# Designing a minibinder against Takifugu cystatin-B

The target was cystatin-B (stefin-B) from Takifugu.

Target sequence: METATVCVCGGWSDTMKATEEIQAKCDQLKHVIEAAEKKAFKVFKAVAYRDQIVCGTNYIVKIFVGQDLFFHVMFVETPSADGWLLLTSVIQKKDEDPLVPV

Starting binder sequence: GLSLFPPSYRPEEYEPLTKEEYIEVMGNKEVREAIQKASAELFADPGNSAIIPPRLNGQEYVILLEAERDEDQINLSLFALKKKKNSQ

Folding the sequences together gives this model.
């Protein structure tokens, strides 16, 4: 393994309802997700998430973008003070798809 | 999209950062900003590799970013490396 070591102290949480805090994190990444999908989203609502506490926190978030279209996005939040986030995955999904980290 | 390749990158000249070194590198705001910029470009234009050659505390570091698109999925990988002591 040639990258940052994942220090897994626990597994992934169960799926939880997205909070205002989770929405705010997704909003920081909105422009990157829109660039990846080549779309401007009028609806961008985090609906569910799971997290994994490591040497920071890994997240997977279910985002509704209108008209029965969903994305599962993954990102890492480092323990650094400024709330730095790095998007690691964007996947187009359906509402019935389970929230599964890649 | 924009690719940031150092012209002198040779894989055999590099080894992975230790955990402590990775935490130190990622603690630098300029490094994080460079990673975010390269990441955004790779998500917009997948299939390119980006290399960010940061120099921190006098140490030569290489951060390799790779985005792969597979149909309806885009994934980003990051590799943090340092130059070996005796590399040529």
């Amino acid at each position: 393994m040639e990258t940052a070591t994942v220090c897994v102290c626990g597994g992934w949480s169960d799926t939880m309802k997205a909070t205002e805090e989770i929405q705010a994190k997704c909003d920081q990444l909105k422009h990157v997700i829109e660039a990846a999908e080549k779309k401007a989203f009028k609806v961008f609502k985090a609906v569910a998430y799971r997290d994994q506490i490591v040497c920071g926190t890994n997240y997977i978030v279910k985002i509704f973008v209108g008209q029965d279209l969903f994305f599962h996005v993954m990102f890492v939040e480092t323990p650094s003070a400024d709330g730095w986030l790095l998007l690691t995955s964007v996947i187009q999904k359906k509402d019935e798809d389970p929230l599964v980290p890649v | 999209g924009l690719s940031l390749f150092p012209p002198s990158y040779r894989p055999e000249e590099y080894e992975p950062l230790t955990k402590e070194e990775y935490i130190e590198v990622m603690g630098n705001k300029e490094v994080r900003e460079a990673i975010q910029k390269a990441s955004a470009e790779l998500f917009a234009d997948p299939g390119n590799s980006a290399i960010i050659p940061p120099r921190l505390n006098g140490q030569e570091y290489v951060i390799l970013l790779e985005a792969e698109r597979d149909e309806d999925q885009i994934n980003l990988s990051l590799f943090a490396l340092k130059k070996k002591k005796n590399s040529q």

Every structure and binding outcome described here was computed, and none was measured in an experiment.

## Design 1: L17T, E33L, Q36K, F43L

With L17T, E33L, Q36K and F43L, the binder ranked far lower than the starting design, which remained the reference. No reliable complex was predicted. In the reference, F43 on the binder's second helix lay against target V32, A36 and the L87–V90 stretch of strand, while binder Q36 rested on target W84. L17 and E33 made little or no contact. A smaller leucine may have underfilled the F43 site, though the substitutions were not tested separately.

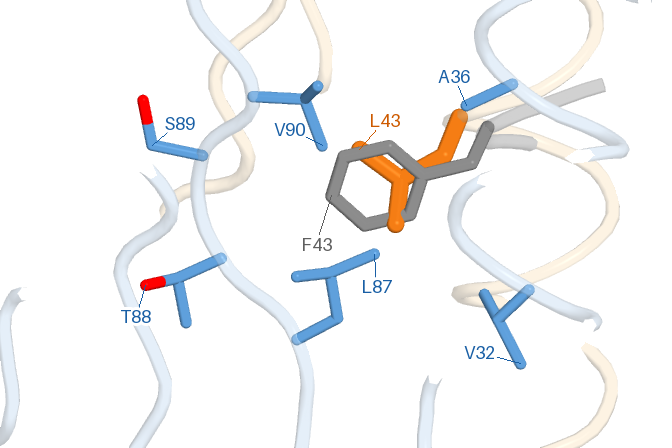
F43L beside target V32, A36 and L87–V90, with the old side chain gray, the new one orange and target residues blue. Only one of the repeated predictions is pictured each time, with dashes for its possible hydrogen bonds; the discussion ignores those that don't recur across predictions.

## Design 2: I35M, A44I, R69K, L76Y

The combination I35M, A44I, R69K and L76Y also came out far behind in the prediction, with no dependable pose. Binder I35 had touched target W84 and L86, A44 had made a backbone hydrogen bond to target K38, and R69 had only grazed target A36. L76, on the binder's third strand, had paired its backbone with target T88 and packed against L86 and T88. A bulky tyrosine could have crowded that junction between strands.

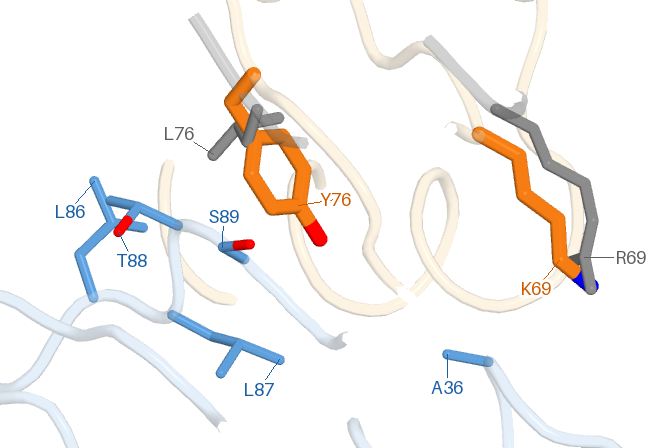
L76Y and R69K near target A36 and L86–S89, with the variant laid onto the earlier design's pose.

## Design 3: K19E, A40L, D72K

K19E, A40L and D72K together gave a predicted gain and became the reference. On the binder's first helix, E19 lay against target V6, C7 and C55, where lysine had just brushed C7. L40 kept alanine's contact with target V32 and reached H31 too. K72 retained the backbone bond to target Q92 but lost the packing there. Elsewhere, binder R69 bonded to the backbone of target A36, and F43 lost touch with target S89. Broader helix packing plausibly explained the gain.

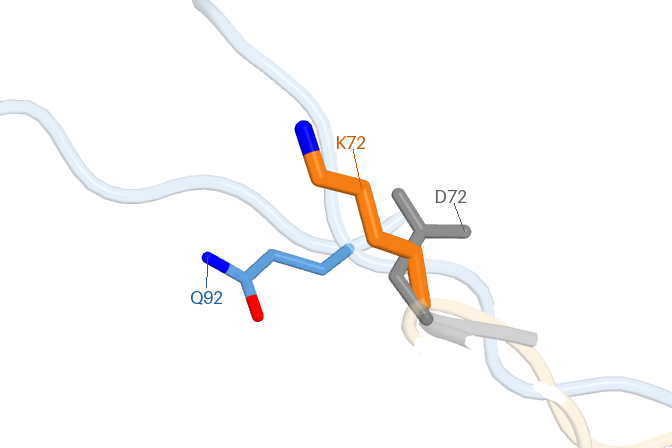
D72K next to target Q92.

## Design 4: F43T

F43T alone was predicted to bind far more weakly than the reference, and no credible complex emerged. The phenylalanine had spanned the target's helix, at V32 and A36, and its strand, at L87, T88 and V90. Threonine is short and polar and probably could not cover this largely nonpolar surface. As a single substitution, it marked F43 as an anchor.

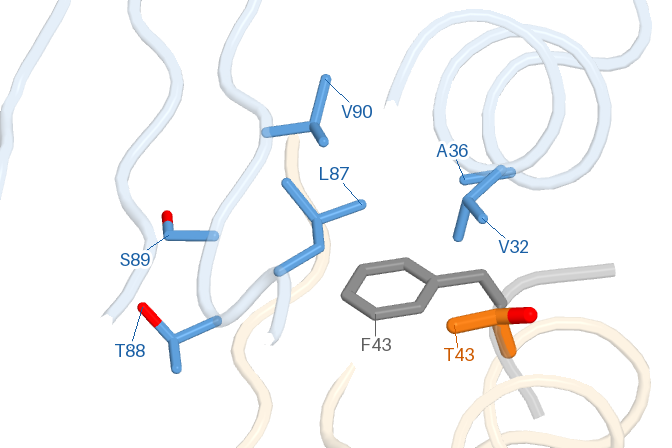
F43T facing target V32, A36 and L87–V90.

## Design 5: R32L, L40M, F43M, F79W

A large predicted loss followed R32L, L40M, F43M and F79W, and the binder could not be placed reliably. Binder R32 had formed a salt bridge with target D82 and leaned on W84, L40 had covered target H31 and V32, and F79 had scarcely met target E2. Methionine at 43 kept the greasy character but lacked a flat ring, which suggested, without isolating the cause, that shape mattered there.

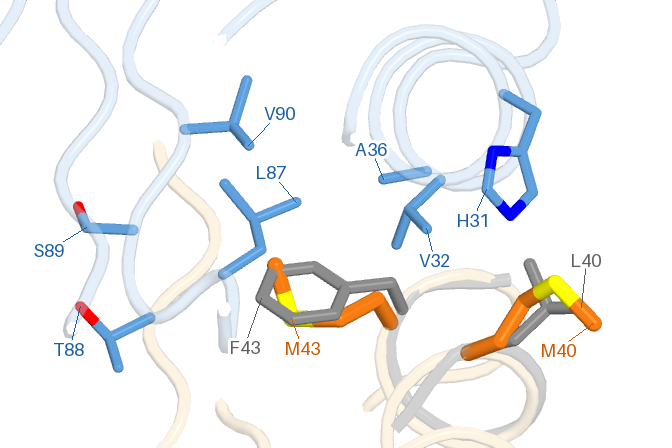
F43M and L40M against target H31, V32, A36 and L87–V90.

## Design 6: E19D, I35M, F43R

The design carrying E19D, I35M and F43R ranked far lower, again without a trustworthy pose. Binder E19 had contacted target V6, C7 and C55, and I35 had contacted W84 and L86. F43R was the likeliest cause, since it put a charge where the ring had sat between the target's helix and strand, and burying a charge is costly.

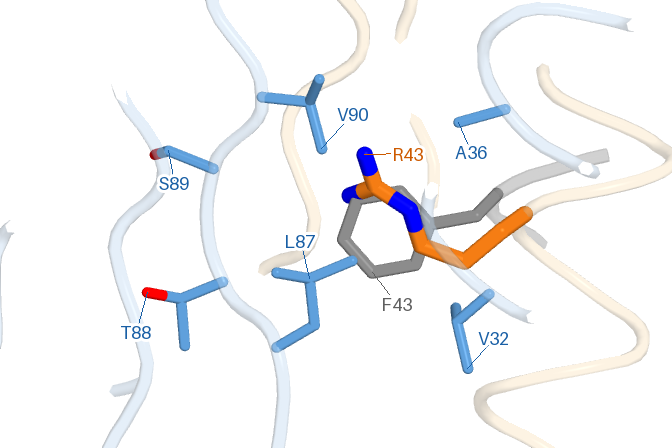
F43R near target V32, A36 and L87–V90, with the variant laid onto the earlier design's pose.

## Design 7: R32M

R32M by itself was predicted to bind more tightly and became the reference. Methionine gave up the salt bridge to target D82 but still lay on W84. Around it, binder I23 gained contact with target C55, M26 with T78 and K29 with W84, while I35 lost W84. The salt bridge was evidently dispensable here, and a flexible nonpolar chain may have let the helices settle better around the tryptophan.

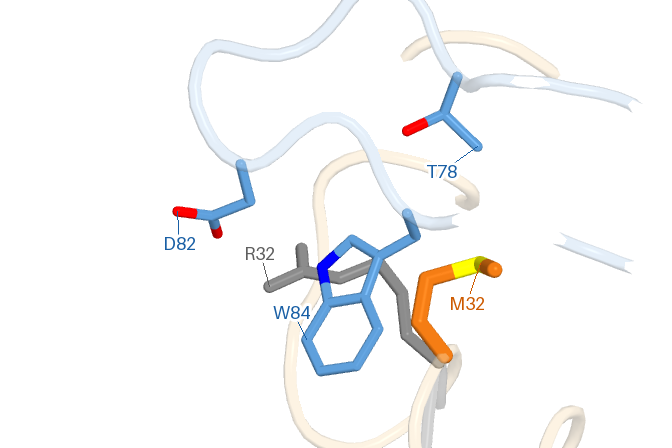
R32M beside target T78, D82 and W84.

## Design 8: Q36N, F43L, K72L, L76I

Q36N, F43L, K72L and L76I left the design far behind in the prediction, with no convincing complex. Binder Q36 had packed on target W84 and bonded to the backbone of L85, which the shorter asparagine might not reach. K72 and L76 had paired with target Q92 and T88 through backbone atoms that the new residues still possessed. Losing the F43 ring again offered the simplest explanation.

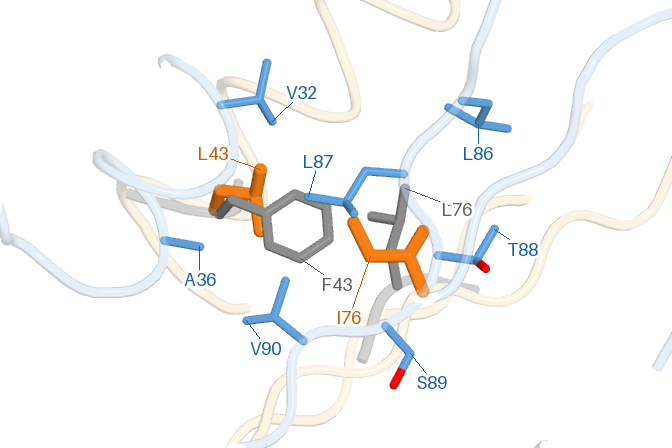
F43L and L76I alongside target V32, A36 and L86–V90.

## Design 9: E19Y, Q36F, A44W, L76D

With E19Y, Q36F, A44W and L76D, predicted binding was far worse and the pose was unresolved, even though F43 was intact. Large rings replaced binder E19 at target C55, Q36 at target W84 and L85, and A44 at target K38. Aspartate meanwhile introduced a charge where L76 had packed against target L86 and T88. Either crowding or the misplaced charge could have been responsible.

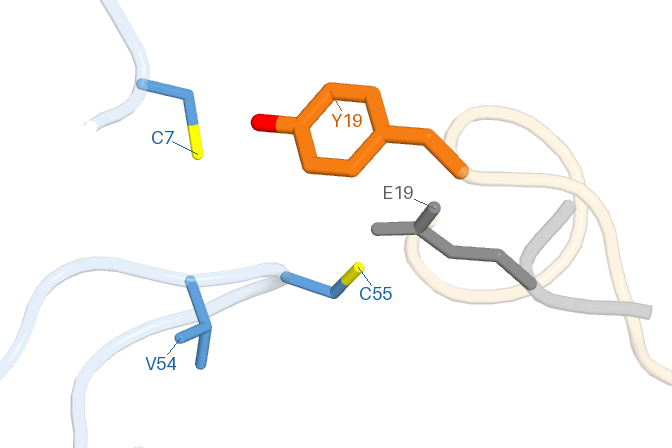
E19Y near target C7, V54 and C55.

## Design 10: I74V

The single substitution I74V ranked about level with the reference and was not kept. Valine no longer reached target A36 but preserved the backbone bond to target V90. Both residues are β-branched and suit a strand, so pairing seemed to matter more here than the extra side-chain contact.

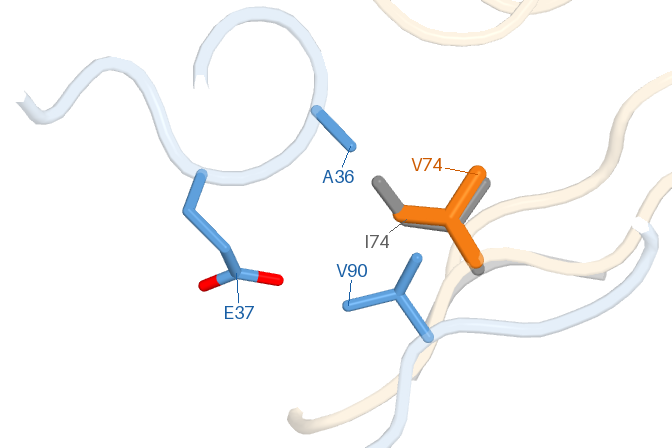
I74V near target A36, E37 and V90.

## Design 11: E19Q, L40M, K72Y, Q73L

E19Q, L40M, K72Y and Q73L were together predicted to bind more weakly. Binder Q19 still touched target C55, L73 still touched I91, and Y72 added packing on Q92 to the existing backbone bond. M40 held target V32 but lost H31. That thinner coverage of the target helix may have contributed, as may the removal of charges at binder positions 19 and 72.

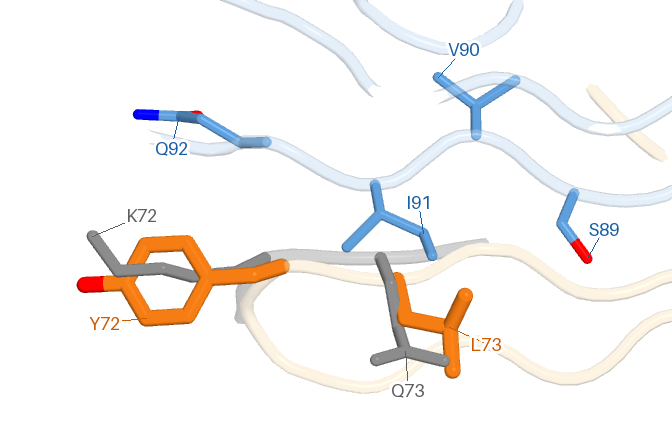
K72Y and Q73L along target S89–Q92.

## Design 12: S8G, M32R, I74V, L78M

S8G, M32R, I74V and L78M came out ahead in the prediction and formed the new reference. Binder R32 restored the salt bridge to target D82, and M78 packed against target L86, which leucine had hardly reached. V74 again gave up target A36 while pairing with V90, and position 8 stayed away from the target.

Binder Y22 also gained target P79, and M26 gained packing and a backbone hydrogen bond at W84, while I23 lost C55, and K29 and E33 lost W84. Since I74V alone had been neutral and methionine had earlier outranked arginine at 32, L78M was a plausible contributor, though never isolated.

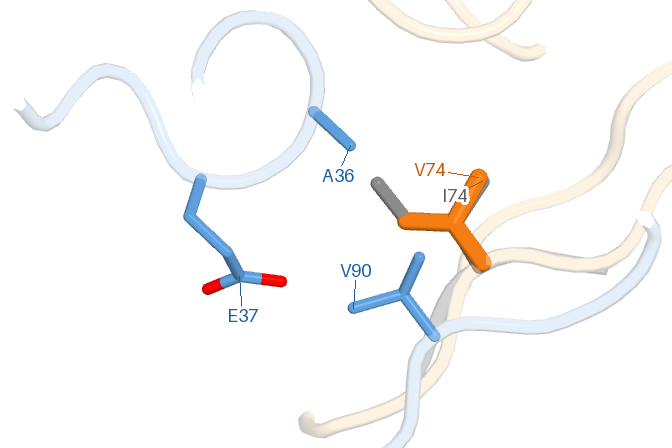
I74V beside target A36, E37 and V90.

## Design 13: I23S, R32K, Q73L, N75Y

The prediction was essentially unchanged by I23S, R32K, Q73L and N75Y, so the reference stood. Binder S23 added a hydrogen bond to the backbone of target P79, and L73 reached V102 as well as I91. K32 kept target W84 but lost the salt bridge, and Y75 traded a hydrogen bond to target S89 for packing. Binder M78 and F79 picked up target M1 and E2, while F43 lost V90 and K72 only packed on Q92, its backbone bond gone. Gains and losses may have cancelled.

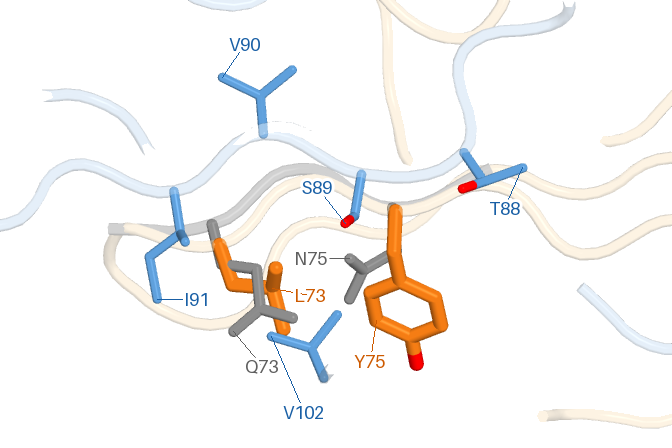
Q73L and N75Y along target T88–I91 and V102.

## Design 14: I23V, R32F, N75P

I23V, R32F and N75P produced a large predicted loss, with no well-defined complex. Binder I23 had touched target P79, R32 had engaged D82 and W84, and N75 had bonded to S89. Proline lacks a backbone NH and fits poorly within a strand, so it may have distorted the pairing of its neighbours V74 and L76. A rigid ring at 32 could also have crowded target W84.

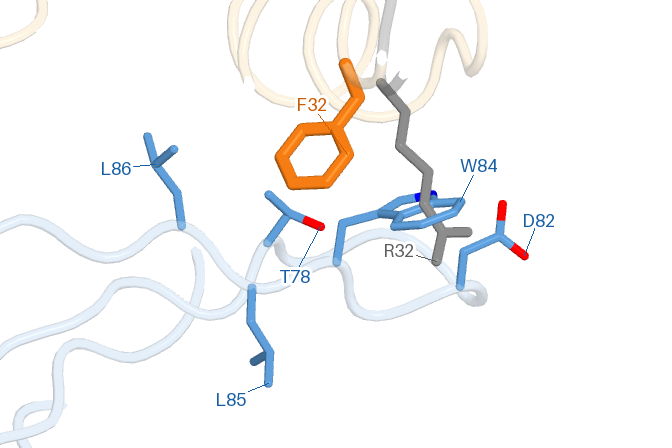
R32F near target T78, D82 and W84–L86.

## Design 15: Y22M, Q36E, K72Y

Y22M, Q36E and K72Y ranked lower than the reference. Binder M22 lost tyrosine's contact with target P79, and M26 lost both its packing and its backbone bond at W84. E36 gained a hydrogen bond to target W84, and Y72 kept the pairing with Q92. A looser first helix may have outweighed the new bond, although K72Y had also featured in an earlier loss.

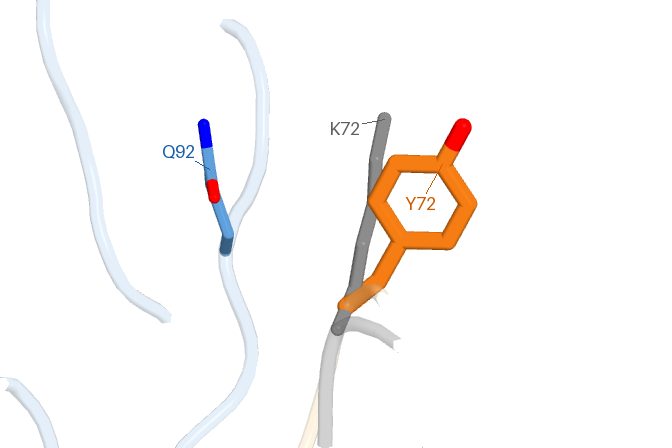
K72Y next to target Q92.

## Design 16: E19D, I35V, S39N, A50V

The set E19D, I35V, S39N and A50V was predicted to bind better and became the reference. Binder S39 had only skimmed the target, whereas N39 packed against L86 and L87 and bonded to the backbone of L87. V35 kept target W84 but lost L86, D19 stayed on C55, and V50 made no lasting contact. Binder I23 regained target C55 and F43 regained S89, while L76 lost L86. Asparagine's amide suits an exposed strand edge and was the most plausible source of the gain, perhaps helped by the room valine left.

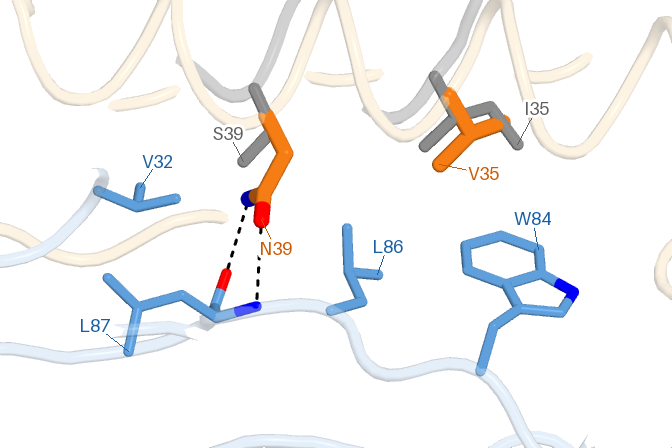
S39N and I35V against target V32, W84, L86 and L87.

## The final design

Design 16 was the best overall, ranking far higher than the start with a confidently predicted interface. It carried S8G, K19D, I35V, S39N, A40L, A50V, D72K, I74V and L78M.

Final binder sequence: GLSLFPPGYRPEEYEPLTDEEYIEVMGNKEVREAVQKANLELFADPGNSVIIPPRLNGQEYVILLEAERDEKQVNLSMFALKKKKNSQ

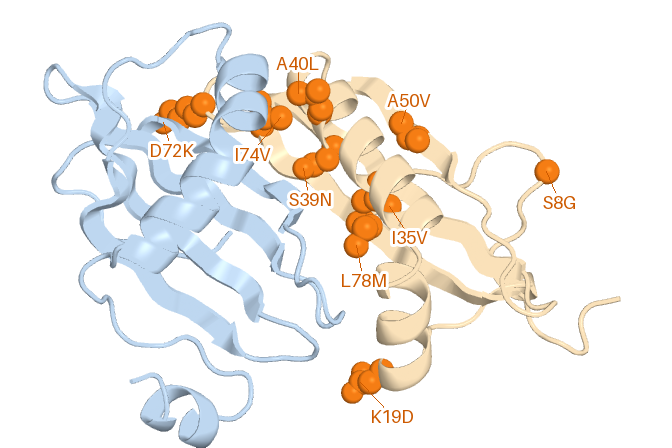
The whole final complex, with the target pale blue, the binder pale orange and side chains that differ from the start as orange spheres.

## What this target wants

The predictions favored phenylalanine at binder position 43, bridging target V32, A36 and L87–V90. Every design that replaced it fell far behind. Beside it, they favored leucine at 40 over target H31 and V32, and asparagine at 39 for the L87 backbone, though both arrived with other substitutions.

They also favored an unbroken binder strand, with isoleucine or valine at 74 pairing with target V90, leucine at 76 pairing with T88, and methionine at 78 covering L86. Around target W84, the preferred binder residues were M26, a compact nonpolar residue at 35, Q36 and a long flexible chain at 32, whose salt bridge was optional. Binder Y22, I23 and an acidic residue at 19 covered target C55 and P79.

The predictions argued most clearly against removing the F43 ring. On weaker evidence from combined substitutions, they also disfavored proline in the pairing strand, replacing L76 or Q36, bulky residues at 44, methionine at 35 or 40, and tyrosine at 72.